# Fitting an antibody to bacterial acylphosphatase

The surface this antibody Fv covers on bacterial acylphosphatase spans a helix rich in lysine and glutamate, the loop after it, and neighbouring strands that mix charged and greasy side chains.

Target sequence: MSKENLKHLTVKIYGRVQGINFRSSAREEAENLNIKGFVRNERDDSVLIEAEGTKENLEELLAWCKKGPLRAEVERVEIEEKDIVGYKNFEIQYS

Starting antibody: VH: EVQLVESGGGLVQPKGSLKLSCAASGFTSNDQASNWVRQAPGKGLEWVARIYSISLNYATYYADSVKDRFTISRDDSQSMLYLQMNNLKTEDTAMYYCVRTERLKDDSGYIYLDYYWGQGTLVTVSA VL: DIQMTQSTSSLSASLGDRVTISCRASQDIYVFLNWYQQKPDGTVKVLIYYAKKLLSGVPSRFSGSGSGTDYSLTISNLEQEDIATYFCQQNLNFPYTFGGGTKLEIK

Backbone model:
Amino acid sequence: MSKENLKHLTVKIYGRVQGINFRSSAREEAENLNIKGFVRNERDDSVLIEAEGTKENLEELLAWCKKGPLRAEVERVEIEEKDIVGYKNFEIQYS
Amino acid sequence: EVQLVESGGGLVQPKGSLKLSCAASGFTSNDQASNWVRQAPGKGLEWVARIYSISLNYATYYADSVKDRFTISRDDSQSMLYLQMNNLKTEDTAMYYCVRTERLKDDSGYIYLDYYWGQGTLVTVSA
Amino acid sequence: DIQMTQSTSSLSASLGDRVTISCRASQDIYVFLNWYQQKPDGTVKVLIYYAKKLLSGVPSRFSGSGSGTDYSLTISNLEQEDIATYFCQQNLNFPYTFGGGTKLEIK
């Protein structure tokens, strides 16, 4: 089984990324890539994604995060590898 | 055509100051980030500073090696990028490139690359 | 910061040769790697992004490969115009750091 292939990435996305359907688009991408975790808006106007999946699928998610949905203006992304948490699905969190 | 032209380089003593300029022409907007990248003699490229556009409130970022000594700024009305360099050290000797980040179309969206580069201006810091 | 290492600082080859330039990252960069060409006159351009994707207008004799921490740029059928210094750069995490460069010379 491929547990050894699972990674957890914390992804923080800066730019004009809130109020433009970033979170719903991120969930759709994550679900298509079988990635678990969550997405939420942050107080500093960034979007936070916690993502668990295979390295290959996370590479595709990261490529999408650097582009964003059509109305986004993504200027930078901060990525940090974290320990596996074991998320069961991918959710939009509201703060 | 699009062009970036740096100026203001020269010879300066340690602890001195120098201000670099970069004139941009041929671009249709000022909506992307601008950078300074340097290359010390015989060495590789080193990113120095970045400034974002007005849409991100001109946020600035600096390499640790220059933080608190260098200040990046821009004047969109004149299409200018600046680098104020204070308390210069011999380690700051380098060719300084003006570099504009560009958002280019990819298969399903846009990508961000350090796409446009000037020819550089030489800064020499020596006693 | 993520450190990028190009272990070969200069390389000599003949026209028509196939050359490979290596680049190693200090941590996994998830294929967020660009390749740049710096011509002798100082002109710099981007050749490859996402480790493997060629920019429009870049000759097909250029190719990129790699994953994880290990990446390479290959130039097949070397031409005179390929005399340059080649730099890798990671753009996973800011600051987006460069390798030390590999100067390519033709015999």

H: and L: mark the antibody's heavy and light chains, numbered sequentially; target residues have no prefix. Every structure and effect here comes from computed predictions, not measurements. Each candidate is compared with the parent, the best design so far.

## H:Ile111→Val, L:Asn91→Asp

Problem: H:Ile111 grazes Lys67, and L:Asn91's backbone hydrogen-bonds to Lys66. Are these swaps a gain or a loss for binding?

Solution: A large predicted gain, making this the parent. The pose shifts, and H:Val111 meets Leu70 while its backbone bonds to Lys67. L:Asp91 keeps the backbone bond, and its charge plausibly suits Lys66.

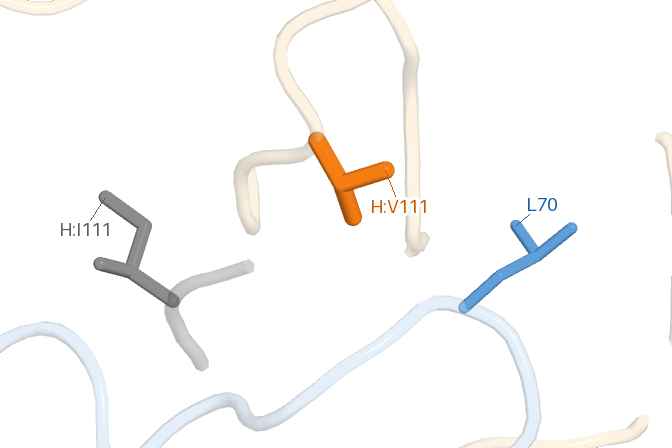
H:Ile111→Val beside Leu70, with the old side chain gray, the new orange and the target blue. Dashes in these pictures mark polar contacts in a single prediction; only those that persist from model to model count as bonds in the text.

## H:Ser53→Arg, H:Arg103→Ser

Problem: H:Ser53 hydrogen-bonds to Glu73, and H:Arg103 to the backbone of Lys67 and the following loop. Is affinity enhanced?

Solution: No, it is predicted to fall sharply. H:Arg53 forms a salt bridge with Glu73, but H:Ser103 lets go of the loop, apparently a poor trade.

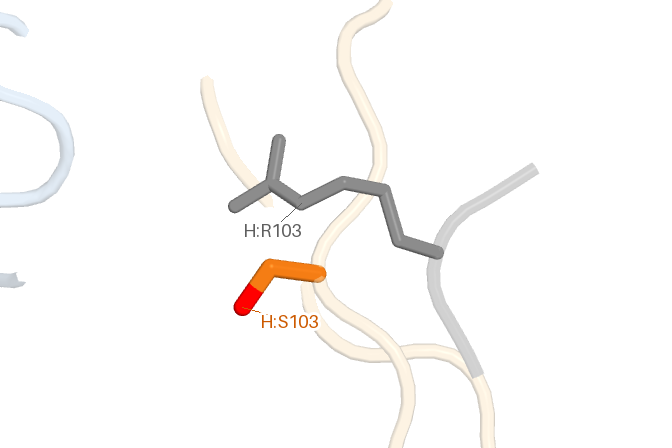
The site of H:Arg103→Ser.

## H:Asp31→Glu, H:Arg103→Tyr

Problem: H:Asp31 brushes Glu73, while H:Arg103 grips the loop. How do these swaps rate?

Solution: Neutral, most likely, so the parent stays. H:Glu31 remains peripheral, and H:Tyr103 lies against Lys66 and Lys67, where its ring may compensate for the lost hydrogen bonds.

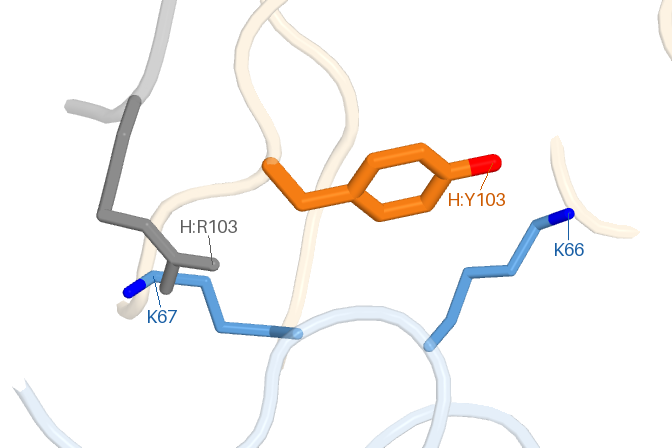
H:Arg103→Tyr with Lys66 and Lys67.

## H:Gln32→Arg, H:Ser53→Glu, L:Asp91→Tyr

Problem: H:Gln32 skims Ala72 and Glu73, H:Ser53 bonds to Glu73, and L:Asp91 to Lys66. Which way does affinity move?

Solution: Downward, in the prediction. The pose shifts, both heavy positions disengage, and L:Tyr91 only grazes Lys66. Glu73 may repel the new glutamate.

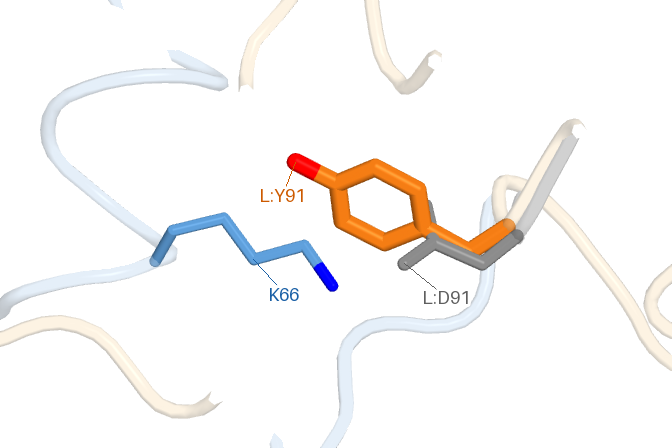
L:Asp91→Tyr beside Lys66.

## H:Leu56→His, L:Phe32→Gly, L:Tyr50→Ala

Problem: H:Leu56 covers Gly15, Arg16, Glu73 and Glu75. L:Phe32 meets Leu62, Lys66 and Ile79, and L:Tyr50 meets Ala63 and Lys66. Would these swaps hurt?

Solution: Yes, they are predicted to hurt badly. In a shifted pose, H:His56 retains only Gly15 and Glu75, and both light positions lose contact. Removing the rings probably strips packing from the helix.

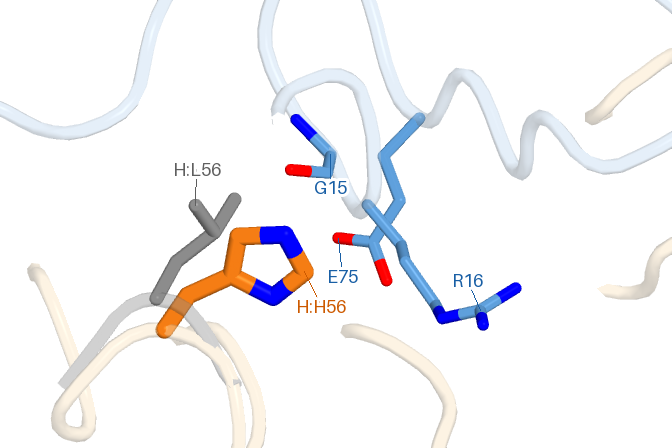
H:Leu56→His with Gly15, Arg16 and Glu75.

## H:Leu56→Val, H:Tyr112→His, L:Tyr30→Gly, L:Tyr50→Trp

Problem: H:Leu56 rests on the strands, L:Tyr30 on Leu62 and Ile79, and L:Tyr50 on the helix; H:Tyr112 has no lasting partner. Gain or loss?

Solution: Seemingly a heavy loss. The antibody cannot be placed reliably, so lost packing is only a guess at the cause.

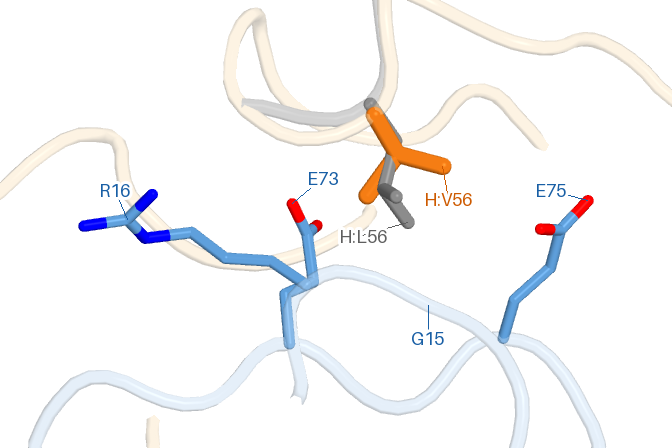
H:Leu56→Val overlaid on the parent's pose, near Gly15, Arg16, Glu73 and Glu75.

## H:Tyr52→Val, H:Ser55→Asn, H:Leu113→Asp, L:Asn93→Gly

Problem: H:Tyr52 contacts Glu73 and Glu75, H:Ser55 contacts Arg16 and Glu73, and H:Leu113 leans on Lys67; L:Asn93 is unengaged. Does affinity improve?

Solution: Yes, predicted affinity rises, and this becomes the parent. H:Val52 and H:Asp113 touch their partners only lightly, H:Asn55 keeps Arg16, and L:Gly93 stays free. H:Gln32 gains a bond to Ala72's backbone, but the contacts do not clearly explain the improvement.

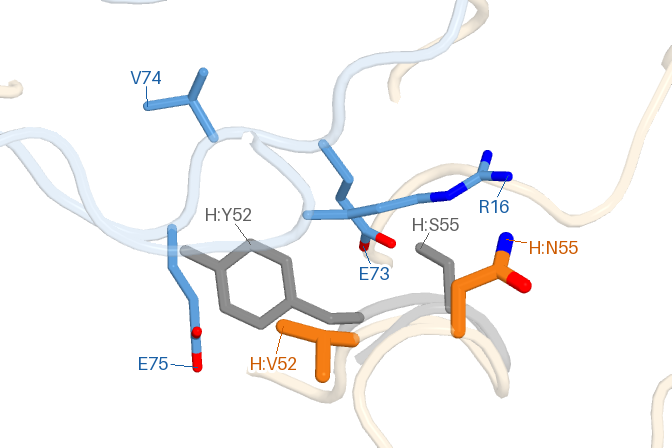
H:Tyr52→Val and H:Ser55→Asn with Arg16, Glu73, Val74 and Glu75.

## H:Ala33→Asp, H:Val52→Ile, H:Asn55→Ser, H:Asp113→Phe

Problem: H:Ala33 and H:Val52 brush Glu73, H:Asn55 meets Arg16, and H:Asp113 grazes Lys67. What is the verdict?

Solution: Very harmful, most likely. H:Ser55 bonds to Glu73 and H:Phe113 rests on Lys67, but H:Asp33 brings negative charge beside Glu73, and repulsion may outweigh those contacts.

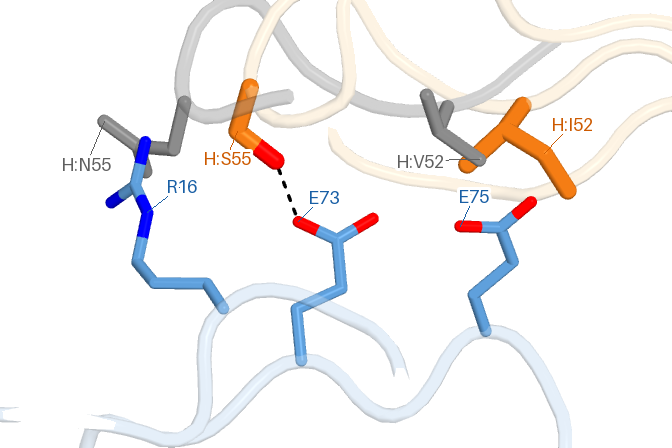
H:Asn55→Ser and H:Val52→Ile with Arg16, Glu73 and Glu75.

## H:Asp31→Phe, H:Val52→Ile, H:Leu56→Ile, H:Val111→Asp

Problem: H:Asp31 and H:Val52 skim Glu73, H:Leu56 spans the strands, and H:Val111 holds Lys67 and Leu70. Where does affinity go?

Solution: Steeply downward, as modelled. H:Ile52 meets Glu73, but H:Phe31 finds no partner and H:Ile56 misses Arg16. H:Asp111 keeps valine's contacts, though a charge against greasy Leu70 is probably costly.

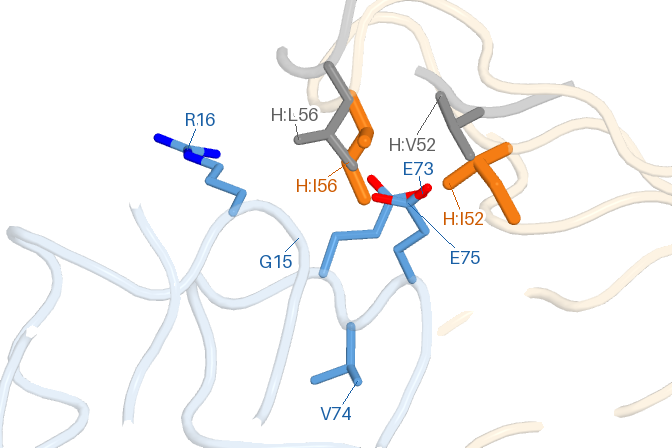
H:Leu56→Ile and H:Val52→Ile with Gly15, Arg16 and Glu73 through Glu75.

## H:Asn55→Val, H:Leu56→Ile, H:Lys105→Tyr

Problem: H:Asn55 and H:Leu56 both touch Arg16, and H:Lys105 lies against Leu70. Would binding suffer?

Solution: Yes, severely, by prediction. H:Val55 contacts Arg16 and Glu73, while H:Tyr105 scarcely reaches Leu70. H:Ile56 again misses Arg16, suggesting that shape matters here as well as greasiness.

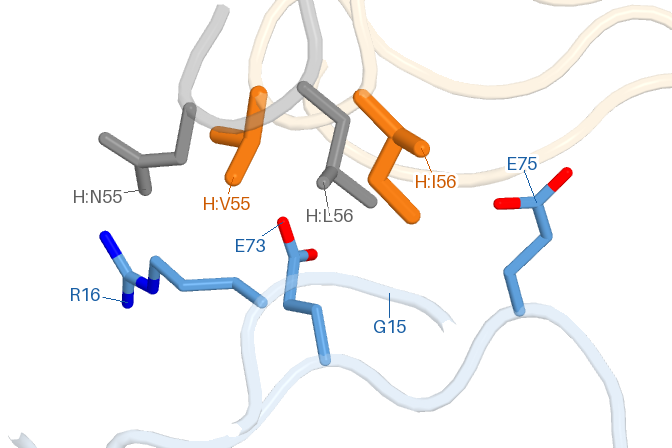
H:Leu56→Ile and H:Asn55→Val with Gly15, Arg16, Glu73 and Glu75.

## H:Asp113→Ser, L:Tyr50→Leu, L:Phe94→Thr

Problem: H:Asp113 grazes Lys67, L:Tyr50 covers Ala63 and Lys66, and L:Phe94 brushes Glu75. Is this candidate a gain or a loss?

Solution: Seemingly a wash, and the parent stays. L:Leu50 covers the same residues plus Lys67, so it can apparently replace the ring. The other positions had little contact to lose.

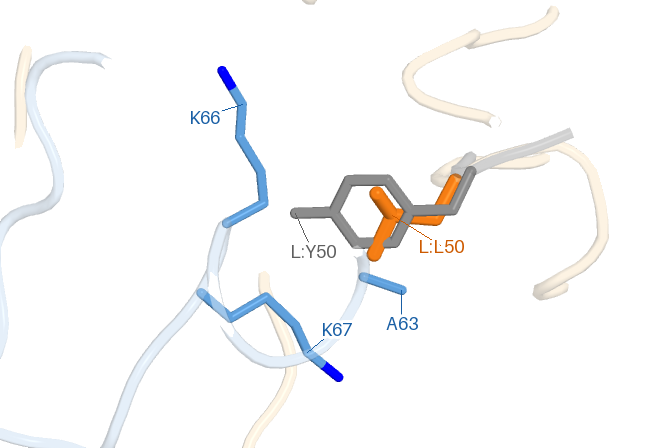
L:Tyr50→Leu with Ala63, Lys66 and Lys67.

## H:Arg50→Thr, H:Leu56→His, L:Phe32→Leu, L:Tyr96→Phe

Problem: H:Arg50 skims Val74, and L:Tyr96 skims Lys66 and Glu75. H:Leu56 covers the strands, while L:Phe32 joins Leu62, Lys66, Val77 and Ile79. Is affinity enhanced?

Solution: No, predicted affinity is greatly diminished. No dependable binding arrangement emerges, perhaps because both chains' packing is disturbed at once.

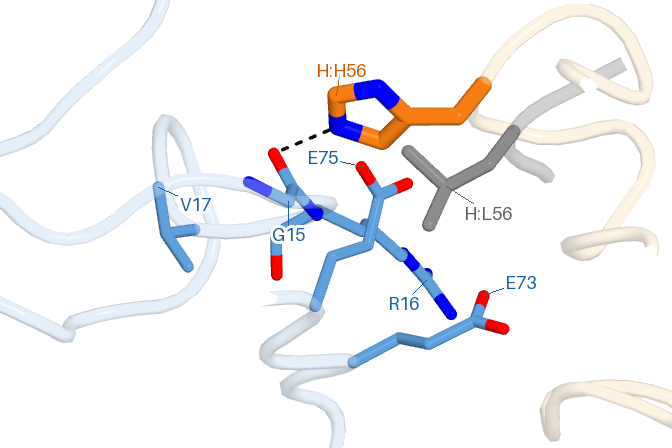
H:Leu56→His with Gly15 through Val17, Glu73 and Glu75.

## H:Ser53→Arg, H:Arg103→Val

Problem: H:Ser53 bonds to Glu73, and H:Arg103 to the backbone of Lys67, Pro69 and Ala72. How does this pair rate?

Solution: Most likely very harmful. The antibody's placement is uncertain, but valine offers neither arginine's hydrogen bonds nor tyrosine's broad face, and H:Arg53 may be too bulky.

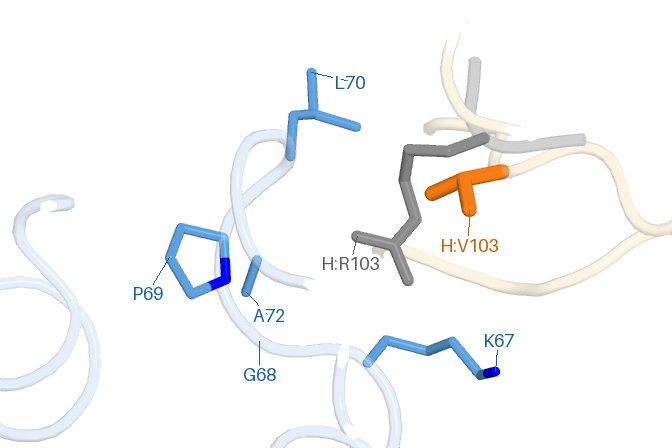
H:Arg103→Val with Lys67 through Leu70 and Ala72.

## H:Val52→Asn, H:Leu56→Asp, H:Val111→Trp

Problem: H:Val52 and H:Leu56 sit by Glu73 and Glu75, and H:Val111 by Lys67 and Leu70. Which direction does affinity take?

Solution: Far downward, as computed, with no trustworthy pose. The glutamates could repel aspartate, and tryptophan could crowd the loop.

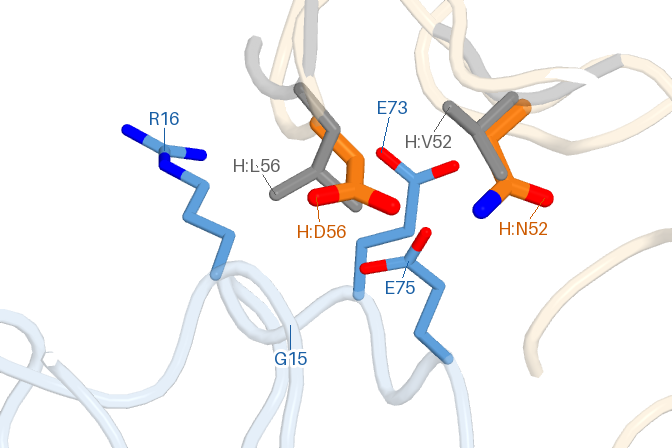
H:Leu56→Asp and H:Val52→Asn overlaid on the parent's pose, near Gly15, Arg16, Glu73 and Glu75.

## H:Asn55→Glu, H:Asp113→Trp

Problem: H:Asn55 leans on Arg16, and H:Asp113 just reaches Lys67. Would these swaps weaken the hold?

Solution: Yes, they are expected to. H:Glu55 touches Arg16 without a salt bridge, and H:Trp113 covers Lys66 and Lys67. Adding an acid near Glu73 while removing one near the lysines may worsen the charge match.

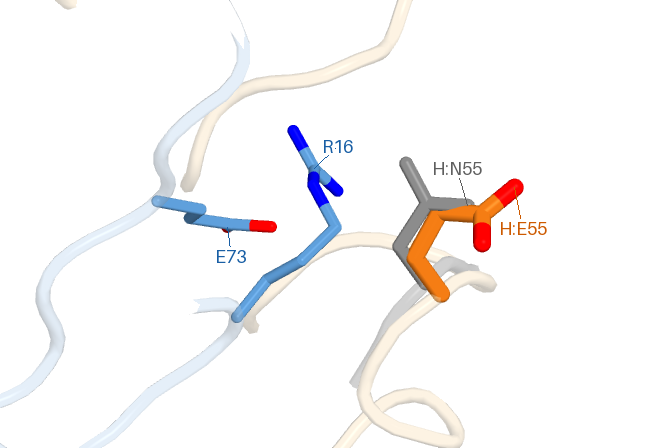
H:Asn55→Glu with Arg16 and Glu73.

## H:Ala33→Gly, H:Leu56→Gly, H:Asp113→Pro, L:Tyr50→Lys

Problem: H:Ala33 brushes Glu73 and H:Asp113 brushes Lys67, while H:Leu56 covers the strands and L:Tyr50 the helix. Does binding gain or lose?

Solution: A large loss is predicted. The antibody shifts, the swapped heavy positions detach, and L:Lys50 merely grazes Ala63. Lost packing is a likely cause.

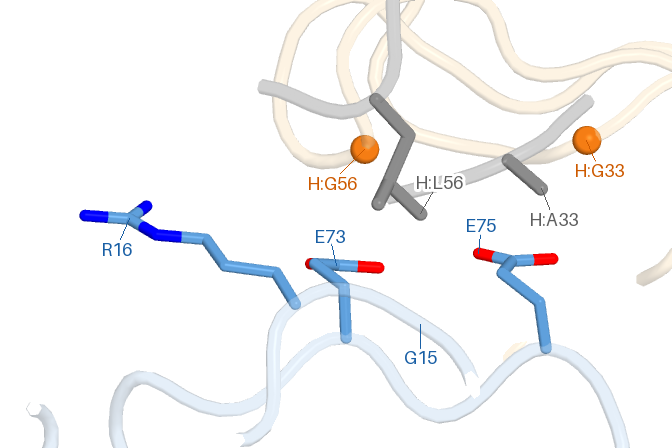
H:Leu56→Gly and H:Ala33→Gly with Gly15, Arg16, Glu73 and Glu75.

## H:Gln32→Arg, L:Leu92→Met, L:Phe94→Tyr

Problem: H:Gln32 bonds to Ala72's backbone. L:Leu92 skims Lys66, Val77 and Ile79, and L:Phe94 skims Glu75. Does affinity exceed the parent's?

Solution: Yes, in the prediction, so these swaps are kept. H:Arg32 preserves the bond, and the light swaps remain peripheral. H:Arg103 regains a bond to Leu70's backbone, and L:Lys52's salt bridge moves from Glu60 to Glu59. No single swap clearly explains the gain.

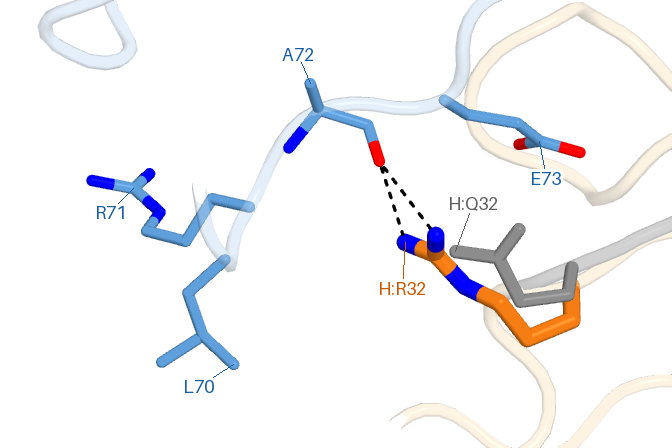
H:Gln32→Arg with Leu70 through Glu73.

## H:Val52→Lys, H:Leu56→Asn

Problem: H:Val52 grazes Glu73, and H:Leu56 covers Gly15, Arg16, Glu73 and Glu75. How does this candidate rate?

Solution: Harmful, most likely. H:Lys52 lies against Glu75, and H:Asn56 hydrogen-bonds to Glu73 and Arg16's backbone. These bonds compete with water and may not repay leucine's lost packing.

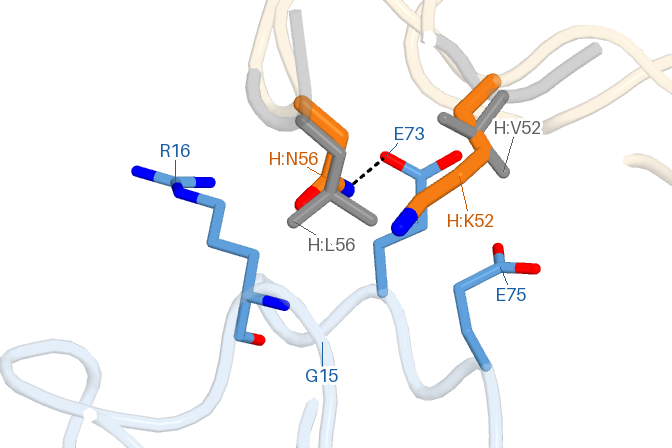
H:Leu56→Asn and H:Val52→Lys with Gly15, Arg16, Glu73 and Glu75.

## What this target wants

The best design carries H:Gln32→Arg, H:Tyr52→Val, H:Ser55→Asn, H:Ile111→Val, H:Leu113→Asp, L:Asn91→Asp, L:Leu92→Met, L:Asn93→Gly and L:Phe94→Tyr. Its interface is confidently modelled, and it is predicted to bind far better than the start.

Final antibody: VH: EVQLVESGGGLVQPKGSLKLSCAASGFTSNDRASNWVRQAPGKGLEWVARIVSINLNYATYYADSVKDRFTISRDDSQSMLYLQMNNLKTEDTAMYYCVRTERLKDDSGYVYDDYYWGQGTLVTVSA VL: DIQMTQSTSSLSASLGDRVTISCRASQDIYVFLNWYQQKPDGTVKVLIYYAKKLLSGVPSRFSGSGSGTDYSLTISNLEQEDIATYFCQQDMGYPYTFGGGTKLEIK

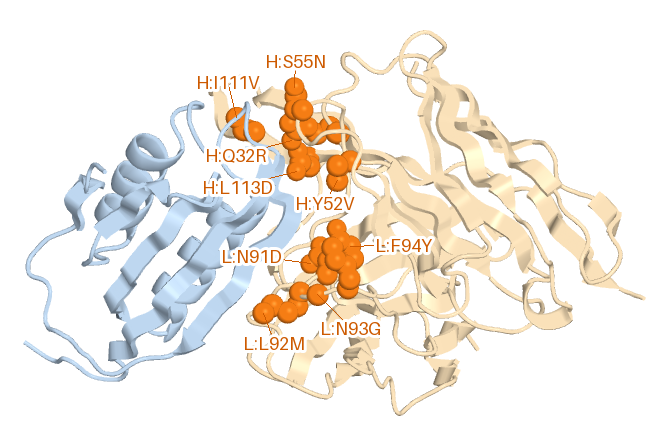
The final complex, with the target pale blue, the antibody pale orange and changed side chains as orange spheres.

Because the swaps came in groups, individual preferences are inferences. On the strands, the predictions favor leucine at H:56, whose every replacement accompanied a loss, and a small hydrogen-bonding serine at H:53 for Glu73. Along the loop, they favor compact valine at H:111 and a large side chain at H:103, either arginine bonding to the backbone or tyrosine lying against the nearby lysines.

Over the helix, they favor aromatic L:Tyr30 and L:Phe32, tyrosine or leucine at L:50, and complementary charges: in the final model, L:Asp91 pairs with Lys66, L:Lys52 with Glu59, and L:Lys53 with Glu60. They argue against adding negative charge near Glu73, putting charge or bulk at H:111, and shrinking the main packing residues to glycine or alanine.